Client: How does a nanobody grip a surface where acidic and basic side chains lie among small hydrophobic patches and exposed backbone? My target is the flagellar P-ring formation protein FlgA from Rhodobacterales.

Target: MQRLVLLCLAAFLAAPPARAGTVVPARPIRGQSILTAGDLTLSDADTPGALSSIEEAVGKEAKVTLYTGRPILVNQIGEPALVERNQLVRMTYADGRLSITAEGRALDRAGVGEEVRVMNLTSRQVVTGQVTPRGGVMVAR

Starting nanobody: DVQLQESGGGLVQAGGSLRLSCAASGSISSFYLMGWWRQAPGKEREFVARINGGGNTRLADSVKGRFTISIDSAENTLALQMNRLKPEDTAVYYCFAYNGNSYWGQGTQVTVSS

Here is the predicted structure of the unmutated complex.
Amino acid sequence: MQRLVLLCLAAFLAAPPARAGTVVPARPIRGQSILTAGDLTLSDADTPGALSSIEEAVGKEAKVTLYTGRPILVNQIGEPALVERNQLVRMTYADGRLSITAEGRALDRAGVGEEVRVMNLTSRQVVTGQVTPRGGVMVAR
Amino acid sequence: DVQLQESGGGLVQAGGSLRLSCAASGSISSFYLMGWWRQAPGKEREFVARINGGGNTRLADSVKGRFTISIDSAENTLALQMNRLKPEDTAVYYCFAYNGNSYWGQGTQVTVSS
Repeated sequence: MQRLVLLCLAAFLAAPPARAGTVVPARPIRGQSILTAGDLTLSDADTPGALSSIEEAVGKEAKVTLYTGRPILVNQIGEPALVERNQLVRMTYADGRLSITAEGRALDRAGVGEEVRVMNLTSRQVVTGQVTPRGGVMVAR
Repeated sequence: DVQLQESGGGLVQAGGSLRLSCAASGSISSFYLMGWWRQAPGKEREFVARINGGGNTRLADSVKGRFTISIDSAENTLALQMNRLKPEDTAVYYCFAYNGNSYWGQGTQVTVSS
């Protein structure tokens, strides 16, 4: 009775933590590229902070150049950019009841929901907002 | 699920023009971003042009002044107008759309003869 319980517990504790491996580029990938399944493969390495799912990577943007065979870190990929550096953007200042719009110049490259620094062209102040689905910037007050 | 279908590829002489179209099965206005990538034999897939939901466009330096990207909301299509084509533009051209999920078309072959 005790030996069978220990064997069952050992089986549960021996869950395979290294089955998925680590996603690596199959070839060099330039920064700002959109990742495709053909760009990626799995390695047997187990690297902390590394991406473990090719499905999660496909369609994302490489935020930096990625090198063949090196583990891709989660922070090295992100949303495809909707806003380019130096792009004119519509800024919306909203606090739930009021909405004020202004023109700004993006200081960063960013995709949906990502933070972006924007210079307000009227006030010359730099504020941080979030990129909207339409390619504008929402600034929380 | 969204399906993208390219059309308008083919064989053209250098200096000629082609217009690619990409039809989407869902509303094209639902995408945050659409664009065109291309892949020549033995090369990486490379960026050509993209347009966001607000109408802002970006083109690769190698095609600026020759290619134009646009959305036709009434026909629910993305278009790429390619003028003054060069042999180096020869590639399979892929339509791309993103709305939180990414979608790729099957590609259309463009061949520019010298």

Consultant: All structures and binding outcomes here are computed predictions, not measurements. Numbering runs sequentially along each chain, without an antibody scheme. Initially, the binder's CDR1 loop covers target Leu82, CDR2 reaches target Glu84 and Arg134, and CDR3 and the framework share target Ile34.

Client: What does Y98E do in CDR3?

Consultant: Predicted binding is greatly reduced. Binder Tyr98 hydrogen-bonds to target Lys60 and Glu79 and rests against Glu79 and Pro80, whereas the variant cannot be placed reliably. Losing the ring and bringing an acid near target Glu79 probably both hurt.

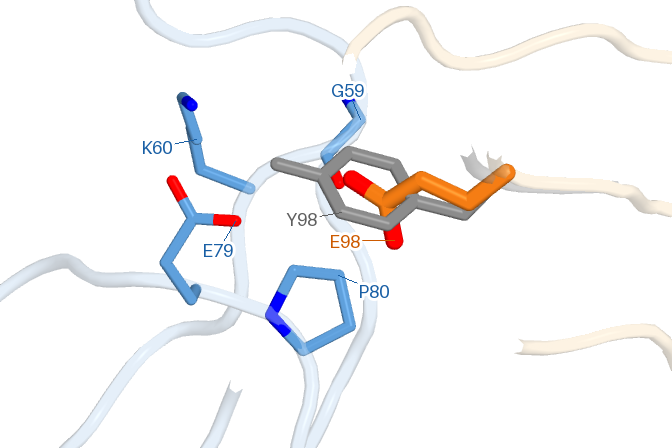
Y98E overlaid on the earlier pose, with the old side chain gray, the new one orange, and target Lys60, Glu79 and Pro80 blue. Throughout, dashed lines are the polar contacts of just the one model drawn; the description keeps to bonds found in a majority of the models.

Client: And R50L+Y98S?

Consultant: Predicted affinity is lower than at the start. In CDR2, leucine cannot replace the salt bridge from binder Arg50 to target Glu84, and serine lacks the reach of binder Tyr98. No dependable binding geometry emerges, and either change could be responsible.

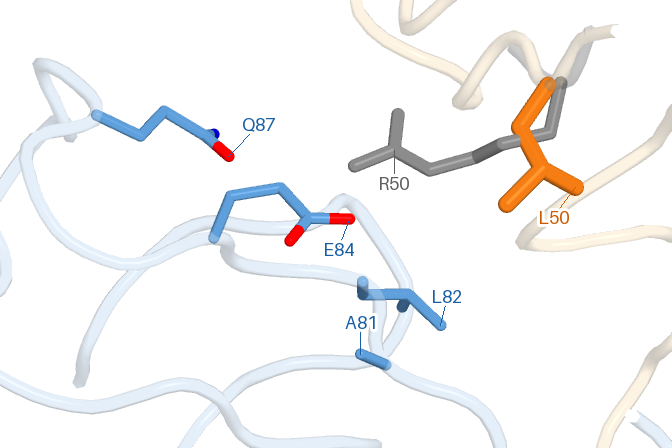
R50L overlaid on the earlier pose, near target Ala81, Leu82 and Glu84.

Client: What about G54D+R58F, both in CDR2?

Consultant: Predicted binding is improved, making this the best design so far. Binder Asp54 keeps glycine's backbone hydrogen bond to target Arg134 and adds packing there. Binder Phe58 still lies against target Glu84, giving up arginine's salt bridge to it and hydrogen bond to target Gln32, but removing a positive charge near target Arg109. Binder Arg50 also gains a bond to the backbone of target Ala81, though it now sits near Arg109 itself. Both changes carry forward.

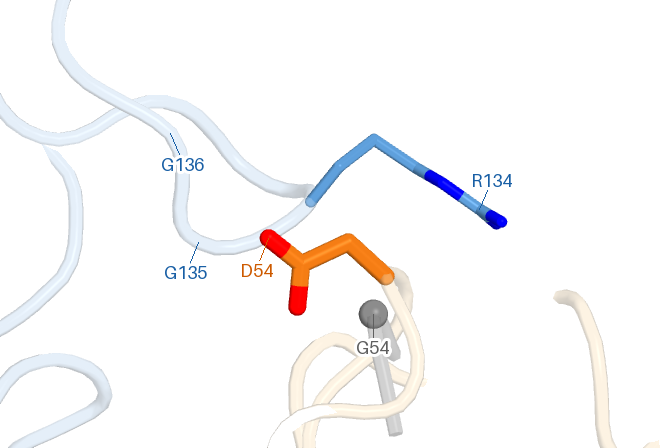
G54D beside target Arg134, Gly135 and Gly136.

Client: From there, how does D54W+F58H fare?

Consultant: It brings a large predicted loss. Binder Trp54 spreads over target Arg90, Arg134, Gly135 and Gly136, while binder His58 stays against target Glu84. Binder Arg50 loses its bond to target Ala81, but other polar contacts appear, so the contacts do not readily explain the drop.

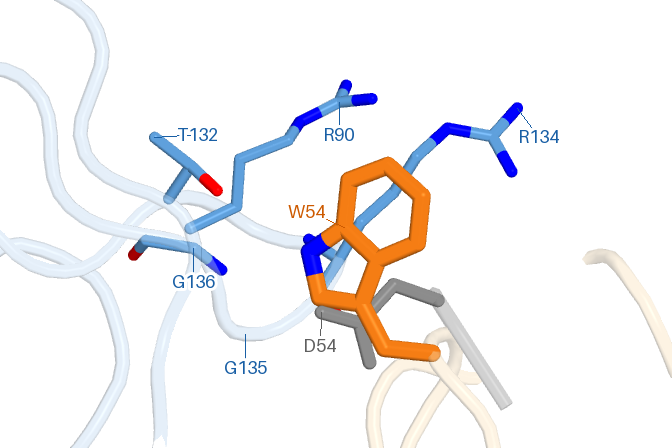
D54W with target Arg90, Arg134, Gly135 and Gly136.

Client: What happens with R50S+D54Q?

Consultant: Predicted affinity is much lower, and the binder's placement becomes uncertain. Serine is probably too short to reach target Ala81 and Glu84 as binder Arg50 does, while glutamine removes a negative charge beside target Arg134. Their effects cannot be separated.

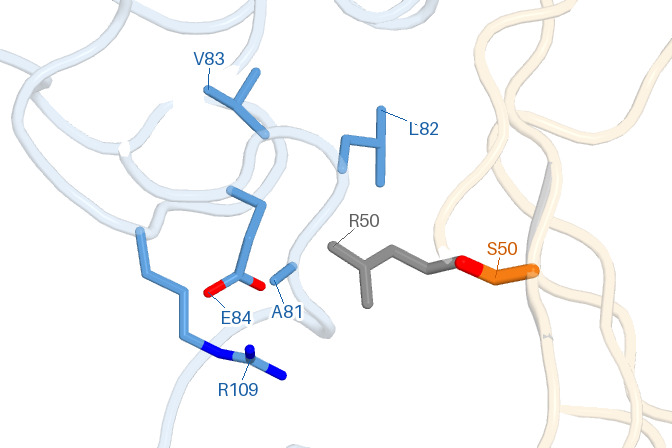
R50S overlaid on the earlier pose, near target Ala81, Glu84 and Arg109.

Client: And N52F+G53S, in the same loop?

Consultant: The pair is expected to reduce affinity sharply. Binder Phe52 trades asparagine's hydrogen bond to the target Leu82 backbone for packing, and binder Ser53 only grazes target Arg134, to which glycine hydrogen-bonds. The binder shifts, and its Asp54 loses the backbone bond to that arginine. The added bulk may crowd this turn.

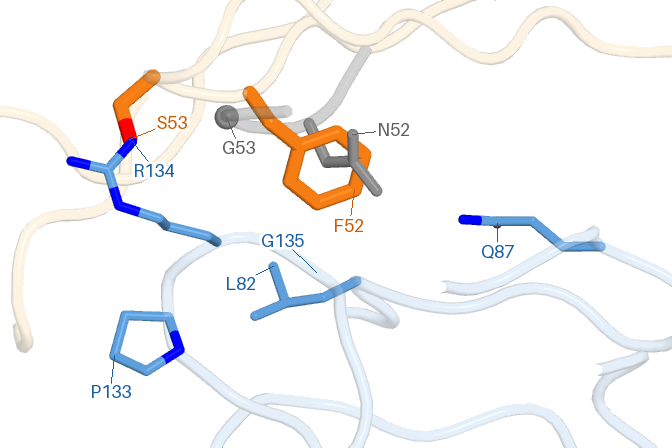
N52F+G53S near target Leu82, Arg134 and Gly135.

Client: What does R50Y do alone?

Consultant: Predicted binding is strongly reduced. Binder Tyr50 hydrogen-bonds to target Ala81 and Glu84 but cannot form arginine's salt bridge. Farther away, binder Tyr98 loses its bond to target Lys60 and its packing against Glu79, suggesting that a rigid ring here disturbs the wider fit.

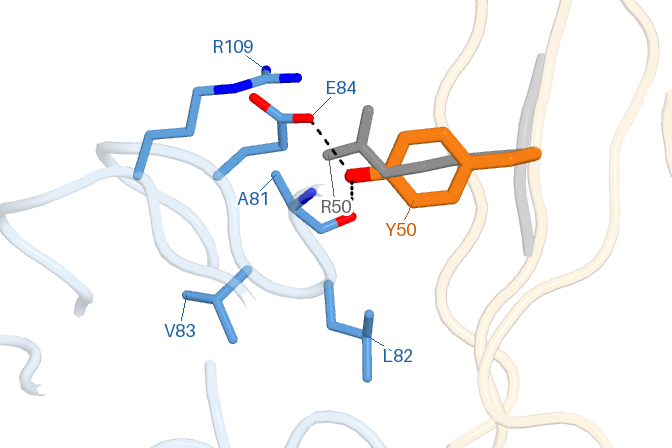
R50Y with target Ala81, Glu84 and Arg109.

Client: What if D54G restores the glycine?

Consultant: Predicted binding is essentially unchanged. Packing against target Arg134 goes, but the backbone bond, which needs no side chain, remains. This variant differs from the start only by R58F, so that change appears to account for the earlier gain. The best design so far keeps Asp54.

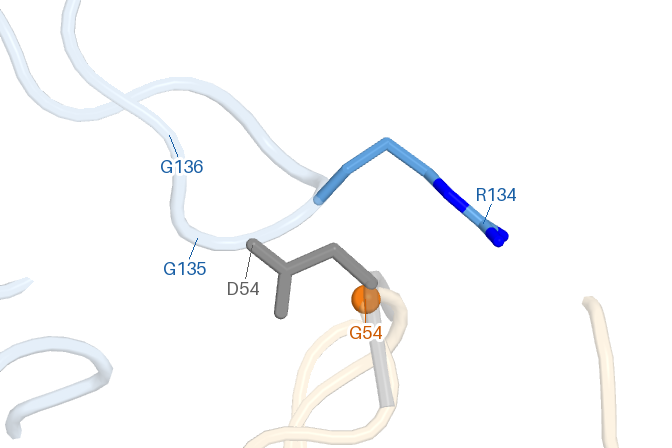
D54G beside target Arg134, Gly135 and Gly136.

Client: How about N101T+S102A in CDR3?

Consultant: That gives a predicted gain, and both changes carry forward. Binder Ser102 only brushes target Val58 and Gly59, whereas alanine settles against Gly59, and binder Asn52 adds packing with target Leu82. A methyl group plausibly suits the surface that glycine leaves open. Binder position 101 makes no lasting contact before or after, though it could influence loop shape.

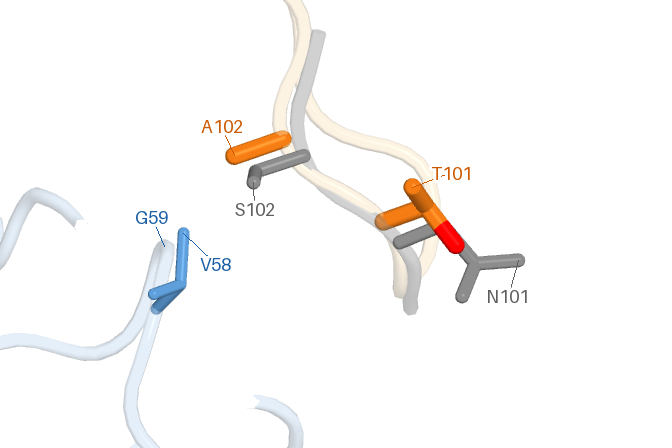
N101T+S102A near target Val58 and Gly59.

Client: What does F58N do to that design?

Consultant: Predicted affinity stays about level, so the binder keeps Phe58. Asparagine lies against target Glu84 just as phenylalanine does. The benefit of R58F may therefore come from removing arginine more than from adding a ring.

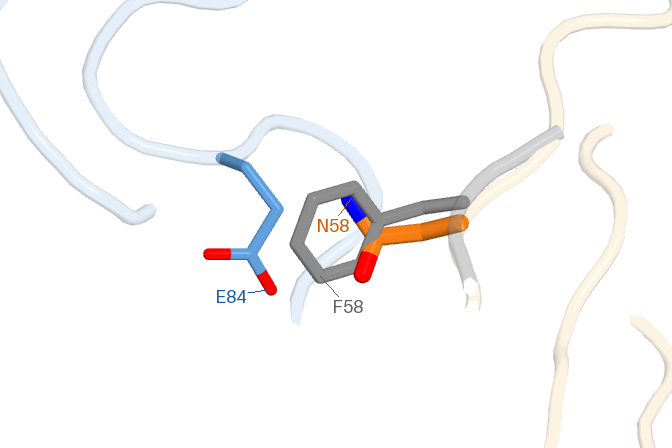
F58N beside target Glu84.

Client: And N52T+F58L?

Consultant: There is no clear predicted gain or loss, and neither change is kept. Binder Thr52 touches target Leu82 without asparagine's hydrogen bond, and binder Leu58 maintains contact with target Glu84. Binder Arg50 loses its bonds to target Ala81 and Glu84 but also escapes target Arg109, which may compensate. Those bonds do not seem indispensable.

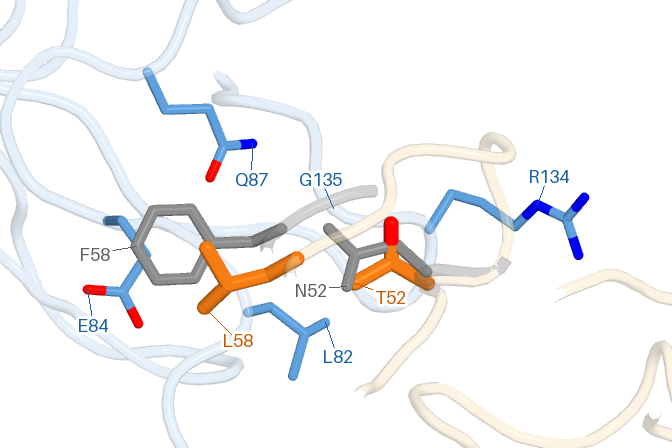
N52T+F58L with target Leu82, Glu84 and Gln87.

Client: What about Y32V+F58N, which involves CDR1?

Consultant: Predicted binding is reduced. Binder Tyr32 spans target Leu82, Val112 and Pro133, and valine misses the proline. Binder Asn58 now only skims target Glu84 and Gln87, and binder Asn52 loses its bond to target Leu82. Since F58N alone is neutral, the shorter valine is the likelier cause.

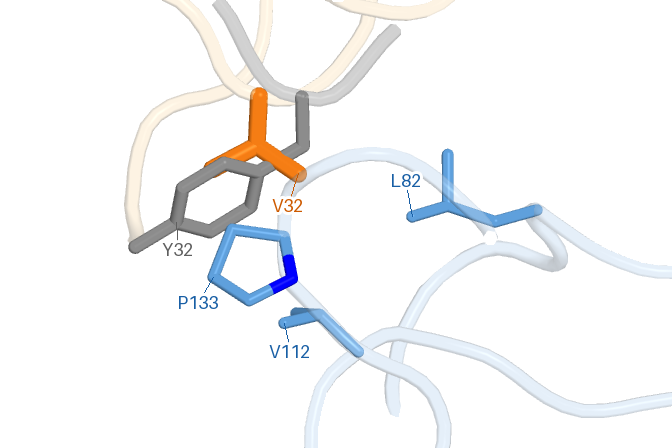
Y32V with target Leu82, Val112 and Pro133.

Client: How does Y32W+Y98L compare?

Consultant: Predicted affinity is lower than for the best design so far. Binder Trp32 covers the same patch as tyrosine. Binder Leu98 retains contact with target Pro80 but cannot hydrogen-bond to target Lys60 and Glu79. That points toward the missing tyrosine hydroxyl, although tryptophan may contribute.

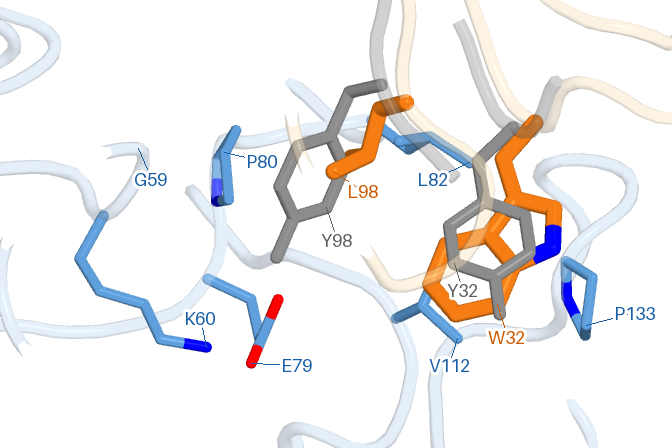
Y32W+Y98L with target Lys60, Glu79, Pro80, Leu82, Val112 and Pro133.

Client: And Y32L+N52H?

Consultant: The predicted loss is large. Both new side chains keep their predecessors' contacts around target Leu82, so the local picture explains little. Elsewhere, binder Arg50 and Asp54 lose their bonds to the backbone of target Ala81 and Arg134, respectively, perhaps because CDR2 sits differently.

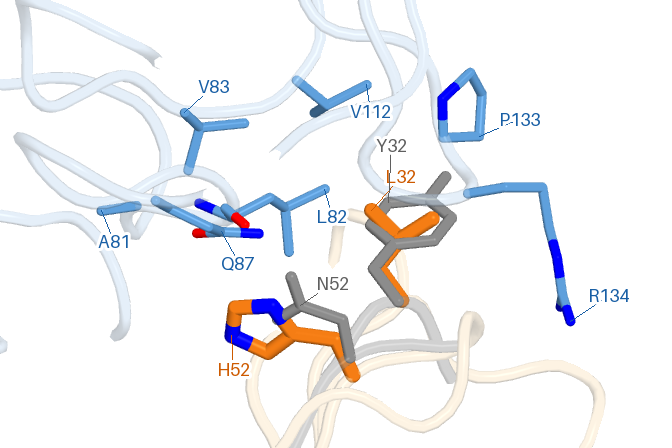
Y32L+N52H near target Leu82, Val112, Pro133 and Arg134.

Client: What does R50K do?

Consultant: It is expected to enhance affinity and joins the best design so far. Binder Lys50 preserves the bond to target Ala81 and the salt bridge to Glu84, and now packs against Glu84, still near target Arg109. Binder Gly53 gains a backbone-to-backbone bond with target Arg134, and binder Asp54 bonds to the backbone of target Gly136. A slimmer cation may let the loop seat more closely.

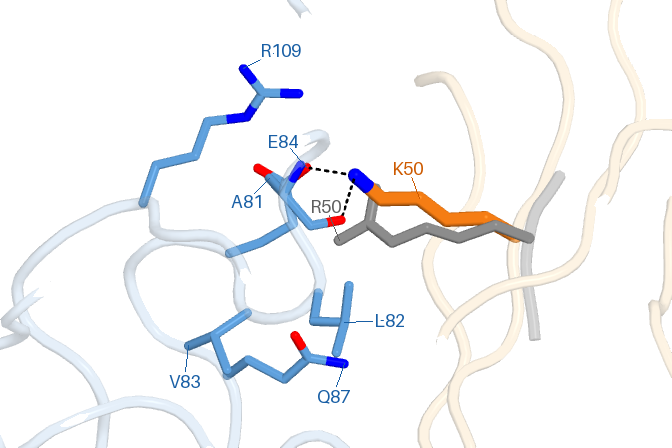
R50K with target Ala81, Glu84 and Arg109.

Client: What about G53W on that background?

Consultant: Predicted binding is reduced. Binder Trp53 retains glycine's backbone bonds to target Arg134 and adds packing against it, so the contacts offer no explanation. Possibly the turn prefers a backbone shape that glycine adopts more easily.

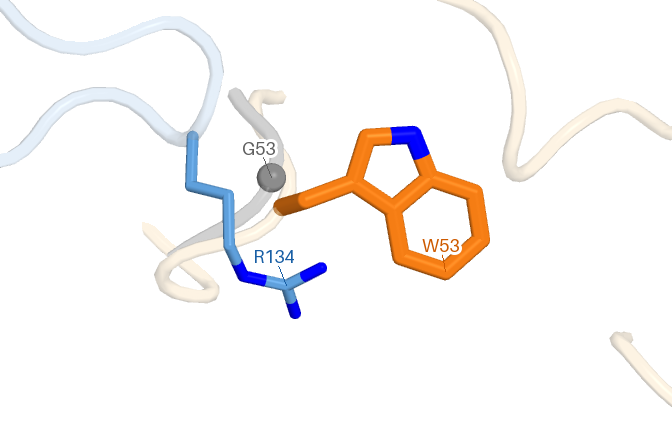
G53W beside target Arg134.

Client: And N52H+D54G?

Consultant: This is a predicted loss. Binder His52 bonds to the backbone of target Arg134 instead of Leu82, and binder Gly53 loses its backbone pairing with that arginine. Removing binder Asp54 also sacrifices the salt bridges it makes in this design to target Arg90 and Arg134, plus the bond to Gly136. The earlier neutral D54G casts suspicion on histidine, but aspartate may matter more now.

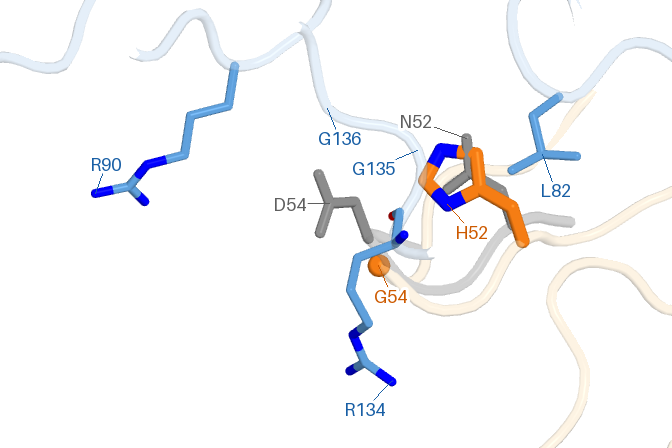
N52H+D54G with target Leu82, Arg90, Arg134 and Gly136.

Client: What happens with L33Y in CDR1?

Consultant: Predicted affinity is far lower. Binder Tyr33 contacts target Leu82 as leucine does, but binder Tyr32 loses its packing there and binder Asn52 its hydrogen bond. The larger ring seems to displace its neighbors from a shared contact.

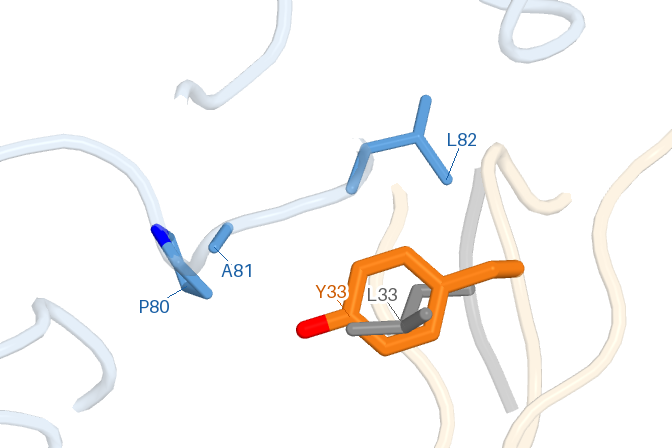
L33Y near target Pro80, Ala81 and Leu82.

Client: Which design comes out best overall?

Consultant: The one carrying R50K+G54D+R58F+N101T+S102A, whose predicted binding is greatly improved over the start, with a confidently modelled interface.

Its sequence: DVQLQESGGGLVQAGGSLRLSCAASGSISSFYLMGWWRQAPGKEREFVAKINGDGNTFLADSVKGRFTISIDSAENTLALQMNRLKPEDTAVYYCFAYNGTAYWGQGTQVTVSS

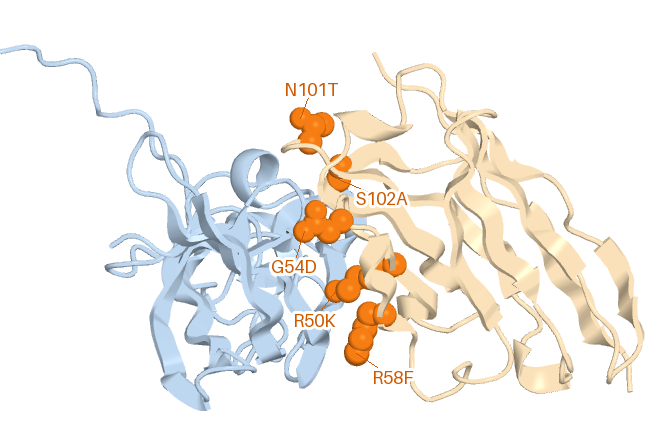
The whole final complex, with the target pale blue, the binder pale orange, and side chains that differ from the start as orange spheres.

Client: So what does this target want from a binder?

Consultant: The predictions favor closely fitted hydrophobic contacts bordered by polar ones. Binder Tyr32 covers target Leu82, Val112 and Pro133, with binder Leu33 sharing Leu82. Binder Trp37, Phe96 and Trp104 surround target Ile34, though no variant tests them. In CDR3, tyrosine at 98 supplies both a ring for target Pro80 and hydrogen bonds for target Lys60 and Glu79. A small binder Ala102 against target Gly59 is favored together with binder Thr101.

In CDR2, the predictions favor a flexible cation at 50, preferably lysine, facing target Glu84. They also favor a compact polar residue at 52 and glycine at 53, so that the loop's backbone can pair with target Arg134. Binder Asp54 complements the nearby target arginines, although its own benefit is not established, and binder position 58 accepts several uncharged side chains.

They argue against arginine at binder position 58, shortening 32, replacing the tyrosine at 98, and putting rings at 33, 50, 52 or 53, and perhaps 54. On this surface, a larger side chain can add contacts and still lower predicted affinity.